Interviewer: A lone phenylalanine, sitting on a strand beside a helix, is the only aromatic residue in this site on SepF, a cell division protein from Actinomycetes.

The target sequence is: MVKTLHPQNYADVYHVGDYFRQGNSVLMDLSALPNAEARQLVDFAAGMVVARDGSMERVASKVFLLTHPKEDA

The starting nanobody, numbered sequentially along its chain, is: QVQLVETGGGLVQPGGSLRLSCTASGFSVSDYLMTWYRQAPGKQRELVAVIPRGATGGNYTDSVRGRFTISRDNTKNMVYLQMNSLKPEDTAVYYCNVVELNSWGQGTQVTVSS

The two are predicted to dock like this:
């Protein structure tokens, strides 16, 4: 499932982590954040996804998609 | 203009080492999260390592943890991927990437074969 989140401050990173750890893909829209907090969230998300064999890509300005690894075919 | 150029790939035997370099221009590597991805033939591109802005160390996918090390040199505006204990499964084209700028290099081929 893809969960769309609009963090309003860095503390909302907790929700990004929770949804991702539950197996969701997360669409993380950072447009409401000041640039400094947005950068911190990007760094958090990258560390989390790589440690779980996932990926992160930018899909629009300040919008990032966090995904889990796909099953082998 | 943002540009990334990967170098250092080559043919190496299992158990060997290579050091990949990513030369950045148009931005400072110290200001951005920097990443390495790889794509093996017939596979999807996969994230391998990340180094957060301002950090001296990185995080890694399980398959390379303990064998690969990401680092940066702010003076030379470069990012490195030191690859040790290489396995045939590491054979891929390796890409340097800046996620926030949606910028990719052309890649460098790493082949691990006896």
């Amino acid at each position: 499932m893809v969960k769309t989140l609009h963090p309003q401050n860095y503390a909302d990173v907790y929700h990004v982590g929770d949804y991702f750890r539950q197996g969701n893909s997360v669409l993380m829209d950072l447009s409401a954040l000041p640039n400094a907090e947005a950068r911190q969230l990007v760094d958090f998300a990258a560390g989390m996804v790589v440690a779980r064999d996932g990926s992160m890509e930018r899909v629009a300005s300040k919008v990032f998609l966090l995904t889990h690894p796909k099953e082998d075919a | 203009q943002v540009q990334l150029v990967e170098t250092g790939g080559g043919l190496v035997q299992p158990g060997g080492s290579l050091r990949l370099s990513c030369t950045a221009s148009g931005f400072s590597v110290s200001d951005y999260l920097m990443t390495w991805y790889r794509q093996a033939p017939g596979k999807q591109r996969e994230l391998v390592a990340v180094i957060p802005r301002g950090a001296t160390g990185g995080n890694y996918t399980d398959s390379v943890r303990g064998r690969f090390t990401i680092s940066r040199d702010n003076t030379k505006n470069m990012v490195y991927l030191q690859m040790n204990s290489l396995k045939p499964e590491d054979t891929a084209v390796y890409y340097c990437n800046v996620v926030e700028l949606n910028s990719w290099g052309q890649g460098t081929q790493v082949t691990v074969s006896s």

How do they meet?

Designer: The binder's CDR3 lies against that phenylalanine, F64, and the target's strand residues M56 to R58. CDR1 and CDR2 face the helix, while framework Y37 hydrogen-bonds to the backbone of the target's M56. All structures and outcomes here are computed, with nothing measured in a lab. Each design mutates the baseline, the best binder so far.

Interviewer: What does R53Q do in CDR2?

Designer: It is predicted to destabilize the complex severely. The binder's R53 forms a salt bridge with the target's D43 and a hydrogen bond to the backbone of its R39. Neutral glutamine cannot keep the salt bridge, a likely cause, though the variant has no reliable placement to inspect.

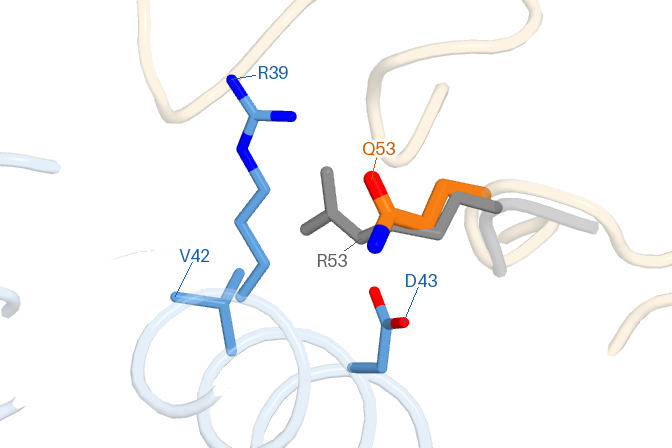
R53Q near the target's R39, V42 and D43, with the old side chain gray, the new one orange and target residues blue. Each close-up shows one of several predicted models, with close polar atoms joined by dashes; the text goes by what most predictions agree on, which may be fewer bonds.

Interviewer: And V99I, in CDR3?

Designer: This mutation is predicted to stabilize the complex, and it joins the baseline. Both side chains touch the target's M56, E57 and F64, so isoleucine's extra carbon probably fills the same space more snugly.

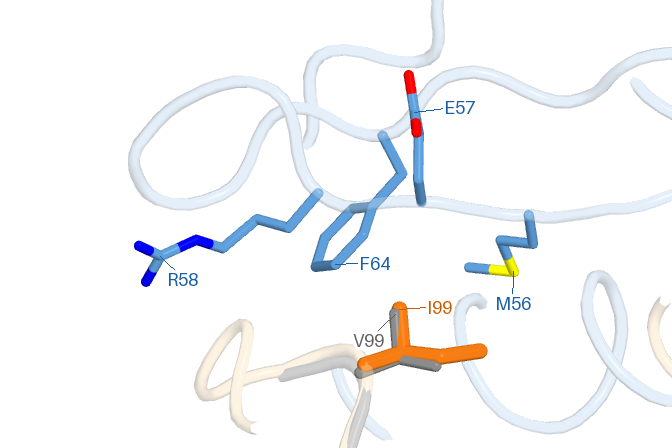
V99I with the target's M56, E57, R58 and F64.

Interviewer: How about R53L?

Designer: A large destabilization is predicted. Leucine only grazes the target's R39 and D43, and the salt bridge is gone. With both neutral replacements faring badly, pairing with D43 seems to outweigh any repulsion from R39.

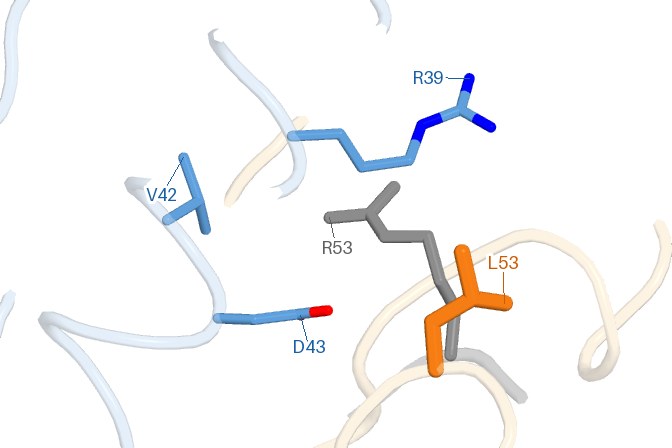
R53L beside the target's R39, V42 and D43.

Interviewer: What happens with I99Y?

Designer: Tyrosine is predicted to destabilize the complex greatly. No dependable binding arrangement emerges, so I can only infer that a rigid ring is too bulky for isoleucine's place against the target's M56 and F64.

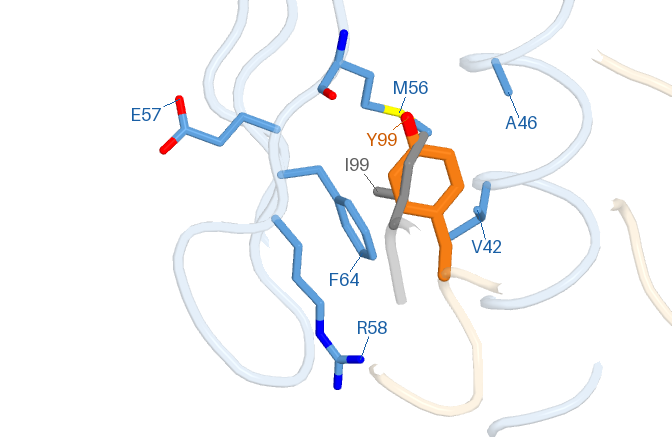
I99Y among the target's V42, A46, M56, E57, R58 and F64.

Interviewer: And V50Y, in the binder's CDR2?

Designer: The complex is predicted to be far less stable. The binder's valine rests against the target's A46 and V50, small nonpolar residues on the helix. Tyrosine may push the surfaces apart, although its modelled position is too uncertain to tell.

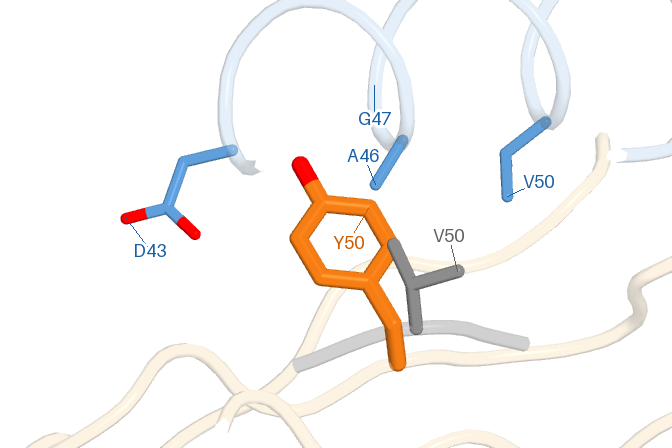
The binder's V50Y facing the target's D43, A46, G47 and V50.

Interviewer: What does reversing a CDR3 charge with E100R do?

Designer: It is predicted to destabilize the complex sharply. The binder's E100 touches the target's V42 and F64 and makes a backbone hydrogen bond with R58, but sits near the similarly charged D43. Arginine might relieve that repulsion, yet it gives no trustworthy pose. Perhaps the target's positive R58 and K62 repel it.

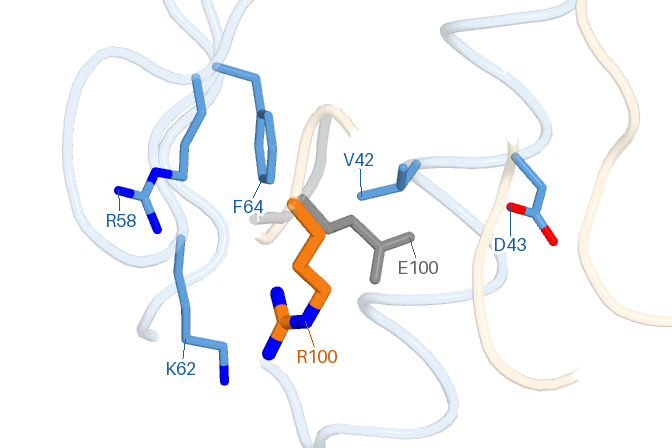
E100R laid onto the earlier design's pose, with the target's V42, D43, R58, K62 and F64.

Interviewer: What about I99W?

Designer: Here the prediction is a much less stable complex. Isoleucine's contacts with the target's M56, E57 and F64 give way to an unresolved arrangement. As with tyrosine, the ring system probably needs more room than there is.

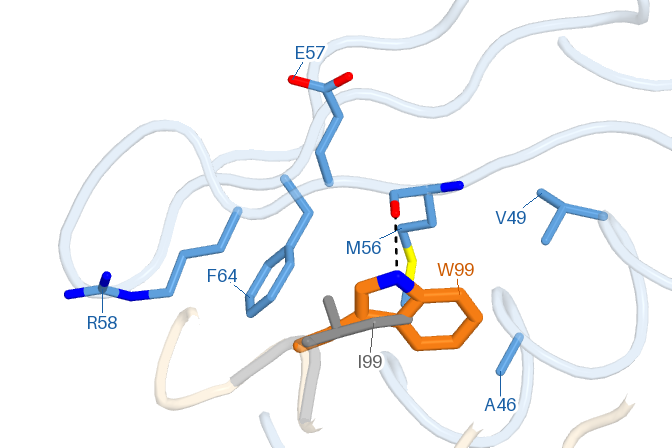
I99W amid the target's A46, V49, M56, E57, R58 and F64.

Interviewer: And E100W?

Designer: E100W is predicted to stabilize the complex and is carried forward alongside V99I. Tryptophan keeps glutamate's contacts with the target's V42, F64 and R58, and also reaches N35, A38, R39 and K62. Covering that broader surface, while removing a negative charge near D43, plausibly explains the gain.

Other contacts shift too. The binder's D31 and Y32 now engage the target's R39, and framework R45 forms a salt bridge with the target's E57. In CDR2, V50, P52 and R53 lose close contact with the target's A46, D43 and R39, respectively.

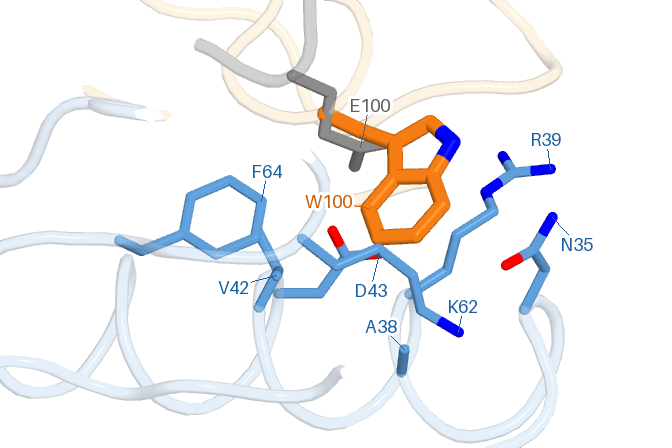
E100W with the target's N35, A38, R39, V42, D43, K62 and F64.

Interviewer: What does the reversion I99V do on this baseline?

Designer: Going back is predicted to destabilize the complex. Either residue now touches the target's V42, M56 and F64, so the contacts alone don't explain it. Closer filling by isoleucine would fit both comparisons.

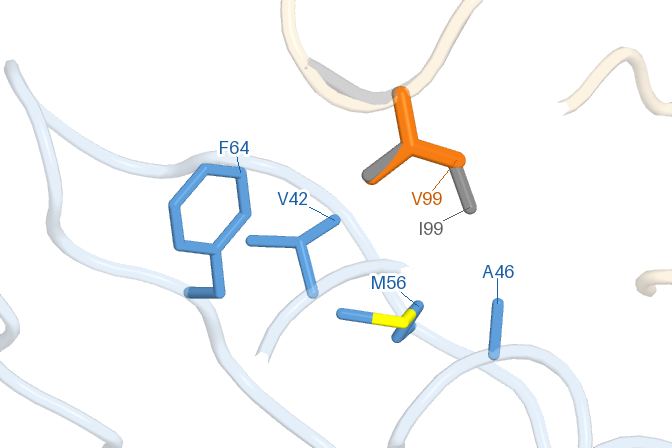
I99V against the target's V42, A46, M56 and F64.

Interviewer: How does W100Q fare?

Designer: It is predicted to destabilize the complex heavily, and the binder can no longer be placed with confidence. Glutamine is uncharged but lacks the broad ring that spans the target's helix and F64. That suggests tryptophan offers more than just the removal of glutamate's charge.

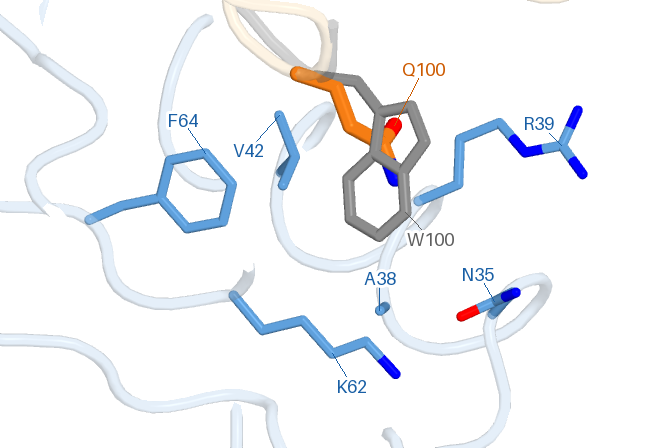
W100Q among the target's N35, A38, R39, V42, K62 and F64.

Interviewer: What about D31Q, in CDR1?

Designer: Predicted stability is essentially unchanged, so the baseline keeps D31. Both versions make a backbone hydrogen bond with the target's R39, which may be why the side chain matters little.

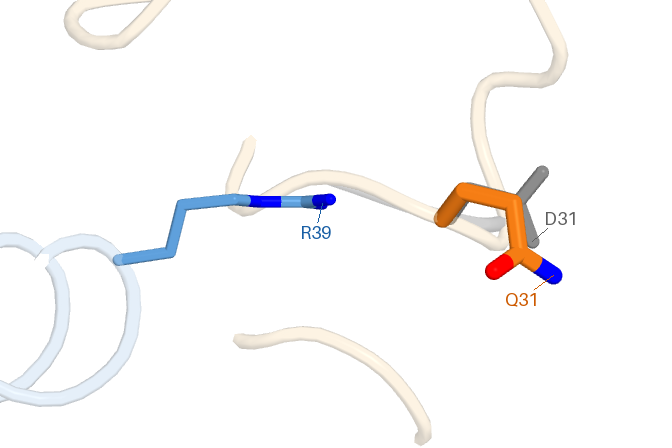
D31Q beside the target's R39.

Interviewer: And L33Y, in the same loop?

Designer: That is predicted to destabilize the complex substantially. The binder's leucine lies against the target's D43 and A46, whereas tyrosine keeps only D43. Its ring presumably cannot settle as closely against the helix.

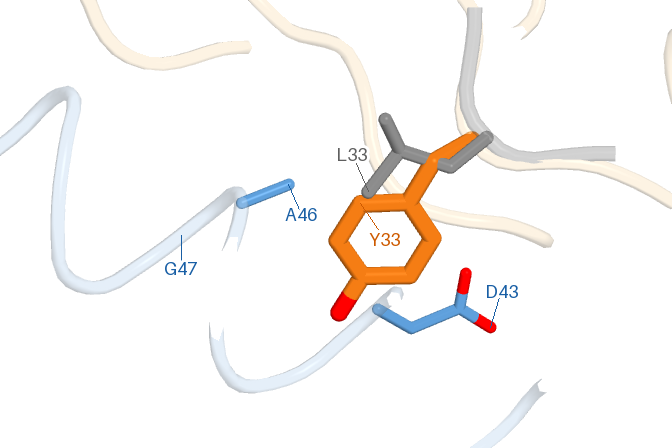
L33Y facing the target's D43, A46 and G47.

Interviewer: What does Y32F change?

Designer: The complex is predicted to be about as stable as before, and Y32 stays. Either ring rests against the target's R39, so the hydroxyl appears dispensable.

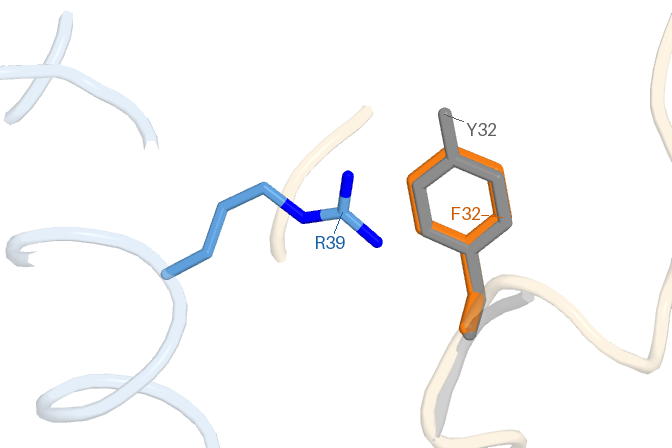
Y32F next to the target's R39.

Interviewer: How about L33V?

Designer: Valine is predicted to destabilize the complex, though less than tyrosine. It keeps the target's D43 but loses A46, probably because it is too short. The binder's V50 picks up A46, while its framework L47 loses a backbone hydrogen bond with the target's S55.

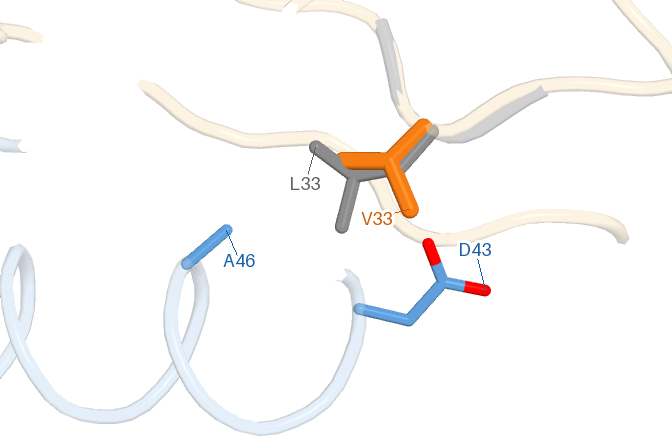
L33V with the target's D43 and A46.

Interviewer: And N59D, in CDR2?

Designer: No real change in stability is predicted, so N59 remains. Asparagine just brushes the target's V50, and aspartate sits more firmly against it. A charged group presumably gains little from a nonpolar neighbour.

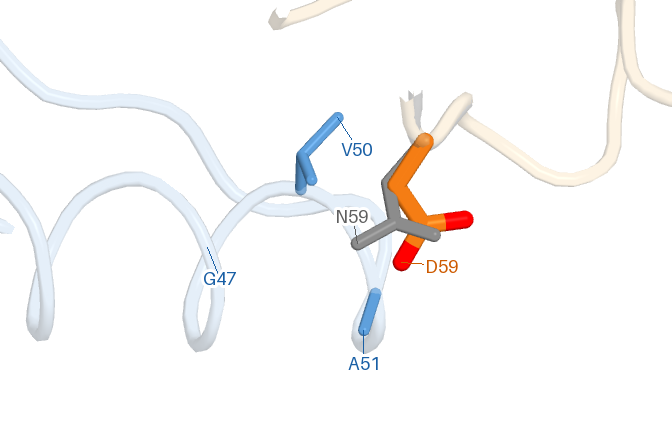
N59D near the target's G47, V50 and A51.

Interviewer: What happens with I99Q?

Designer: It is predicted to destabilize the complex strongly. Glutamine hydrogen-bonds to the target's backbone at M56 and R58 and still touches M56, but loses V42 and F64. The binder's R45 and W104 also let go of the target's E57, and its L47 loses the hydrogen bond with S55. New polar bonds apparently cannot replace the nonpolar fit.

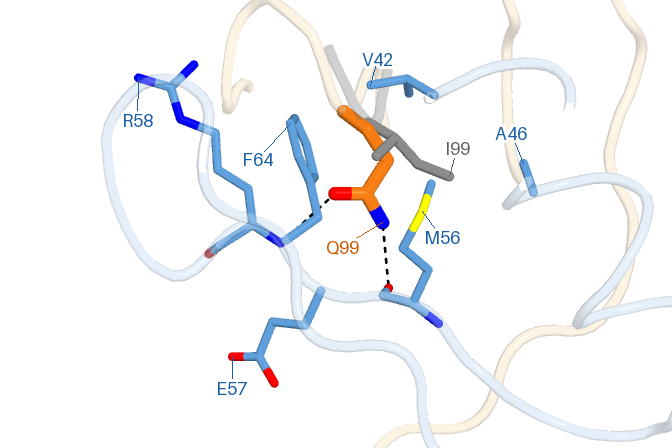
I99Q among the target's V42, A46, M56, E57, R58 and F64.

Interviewer: And L33R?

Designer: A steep loss of stability is predicted. Arginine could in principle pair with the target's D43, but no convincing pose results. A long, charged side chain probably suits leucine's close seat against the target's A46 poorly.

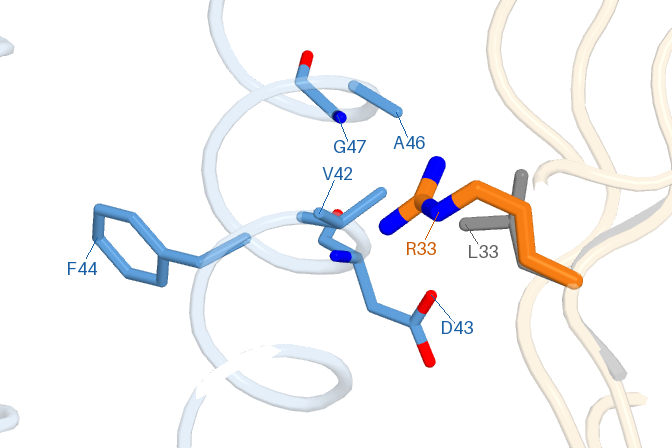
L33R laid onto the earlier design's pose, with the target's V42, D43, F44, A46 and G47.

Interviewer: Which design comes out best overall?

Designer: V99I/E100W, which is predicted to form a far more stable complex than the starting nanobody, with moderate confidence in the modelled interface.

Its sequence is: QVQLVETGGGLVQPGGSLRLSCTASGFSVSDYLMTWYRQAPGKQRELVAVIPRGATGGNYTDSVRGRFTISRDNTKNMVYLQMNSLKPEDTAVYYCNVIWLNSWGQGTQVTVSS

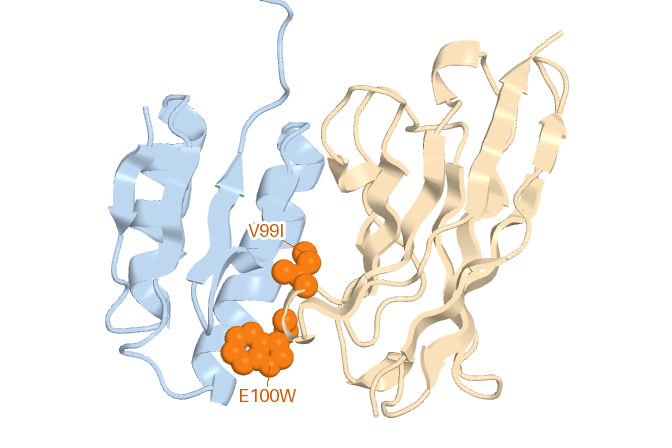
The whole final complex, with the target pale blue, the binder pale orange and side chains that differ from the start as orange spheres.

Interviewer: So what does this target want from a binder?

Designer: The predictions favor two different hydrophobic shapes side by side in CDR3. Position 99 does best with isoleucine against the target's V42, M56 and F64, and position 100 with tryptophan reaching from F64 to the helix. Along that helix, they favor leucine at binder position 33, against A46, and arginine at 53, paired with D43. Valine is preferred over tyrosine at the binder's position 50.

The framework's Y37, R45, L47 and W104 contact the target's strand from S55 to E57, though their importance is untested. Binder positions 31, 32 and 59 tolerate the one substitution tried at each.

The predictions argue against aromatic rings at binder positions 33, 50 and 99, shortening 33 or 99 to valine, glutamine at 99 or 100, arginine at 33 or 100, and giving up the positive charge at 53.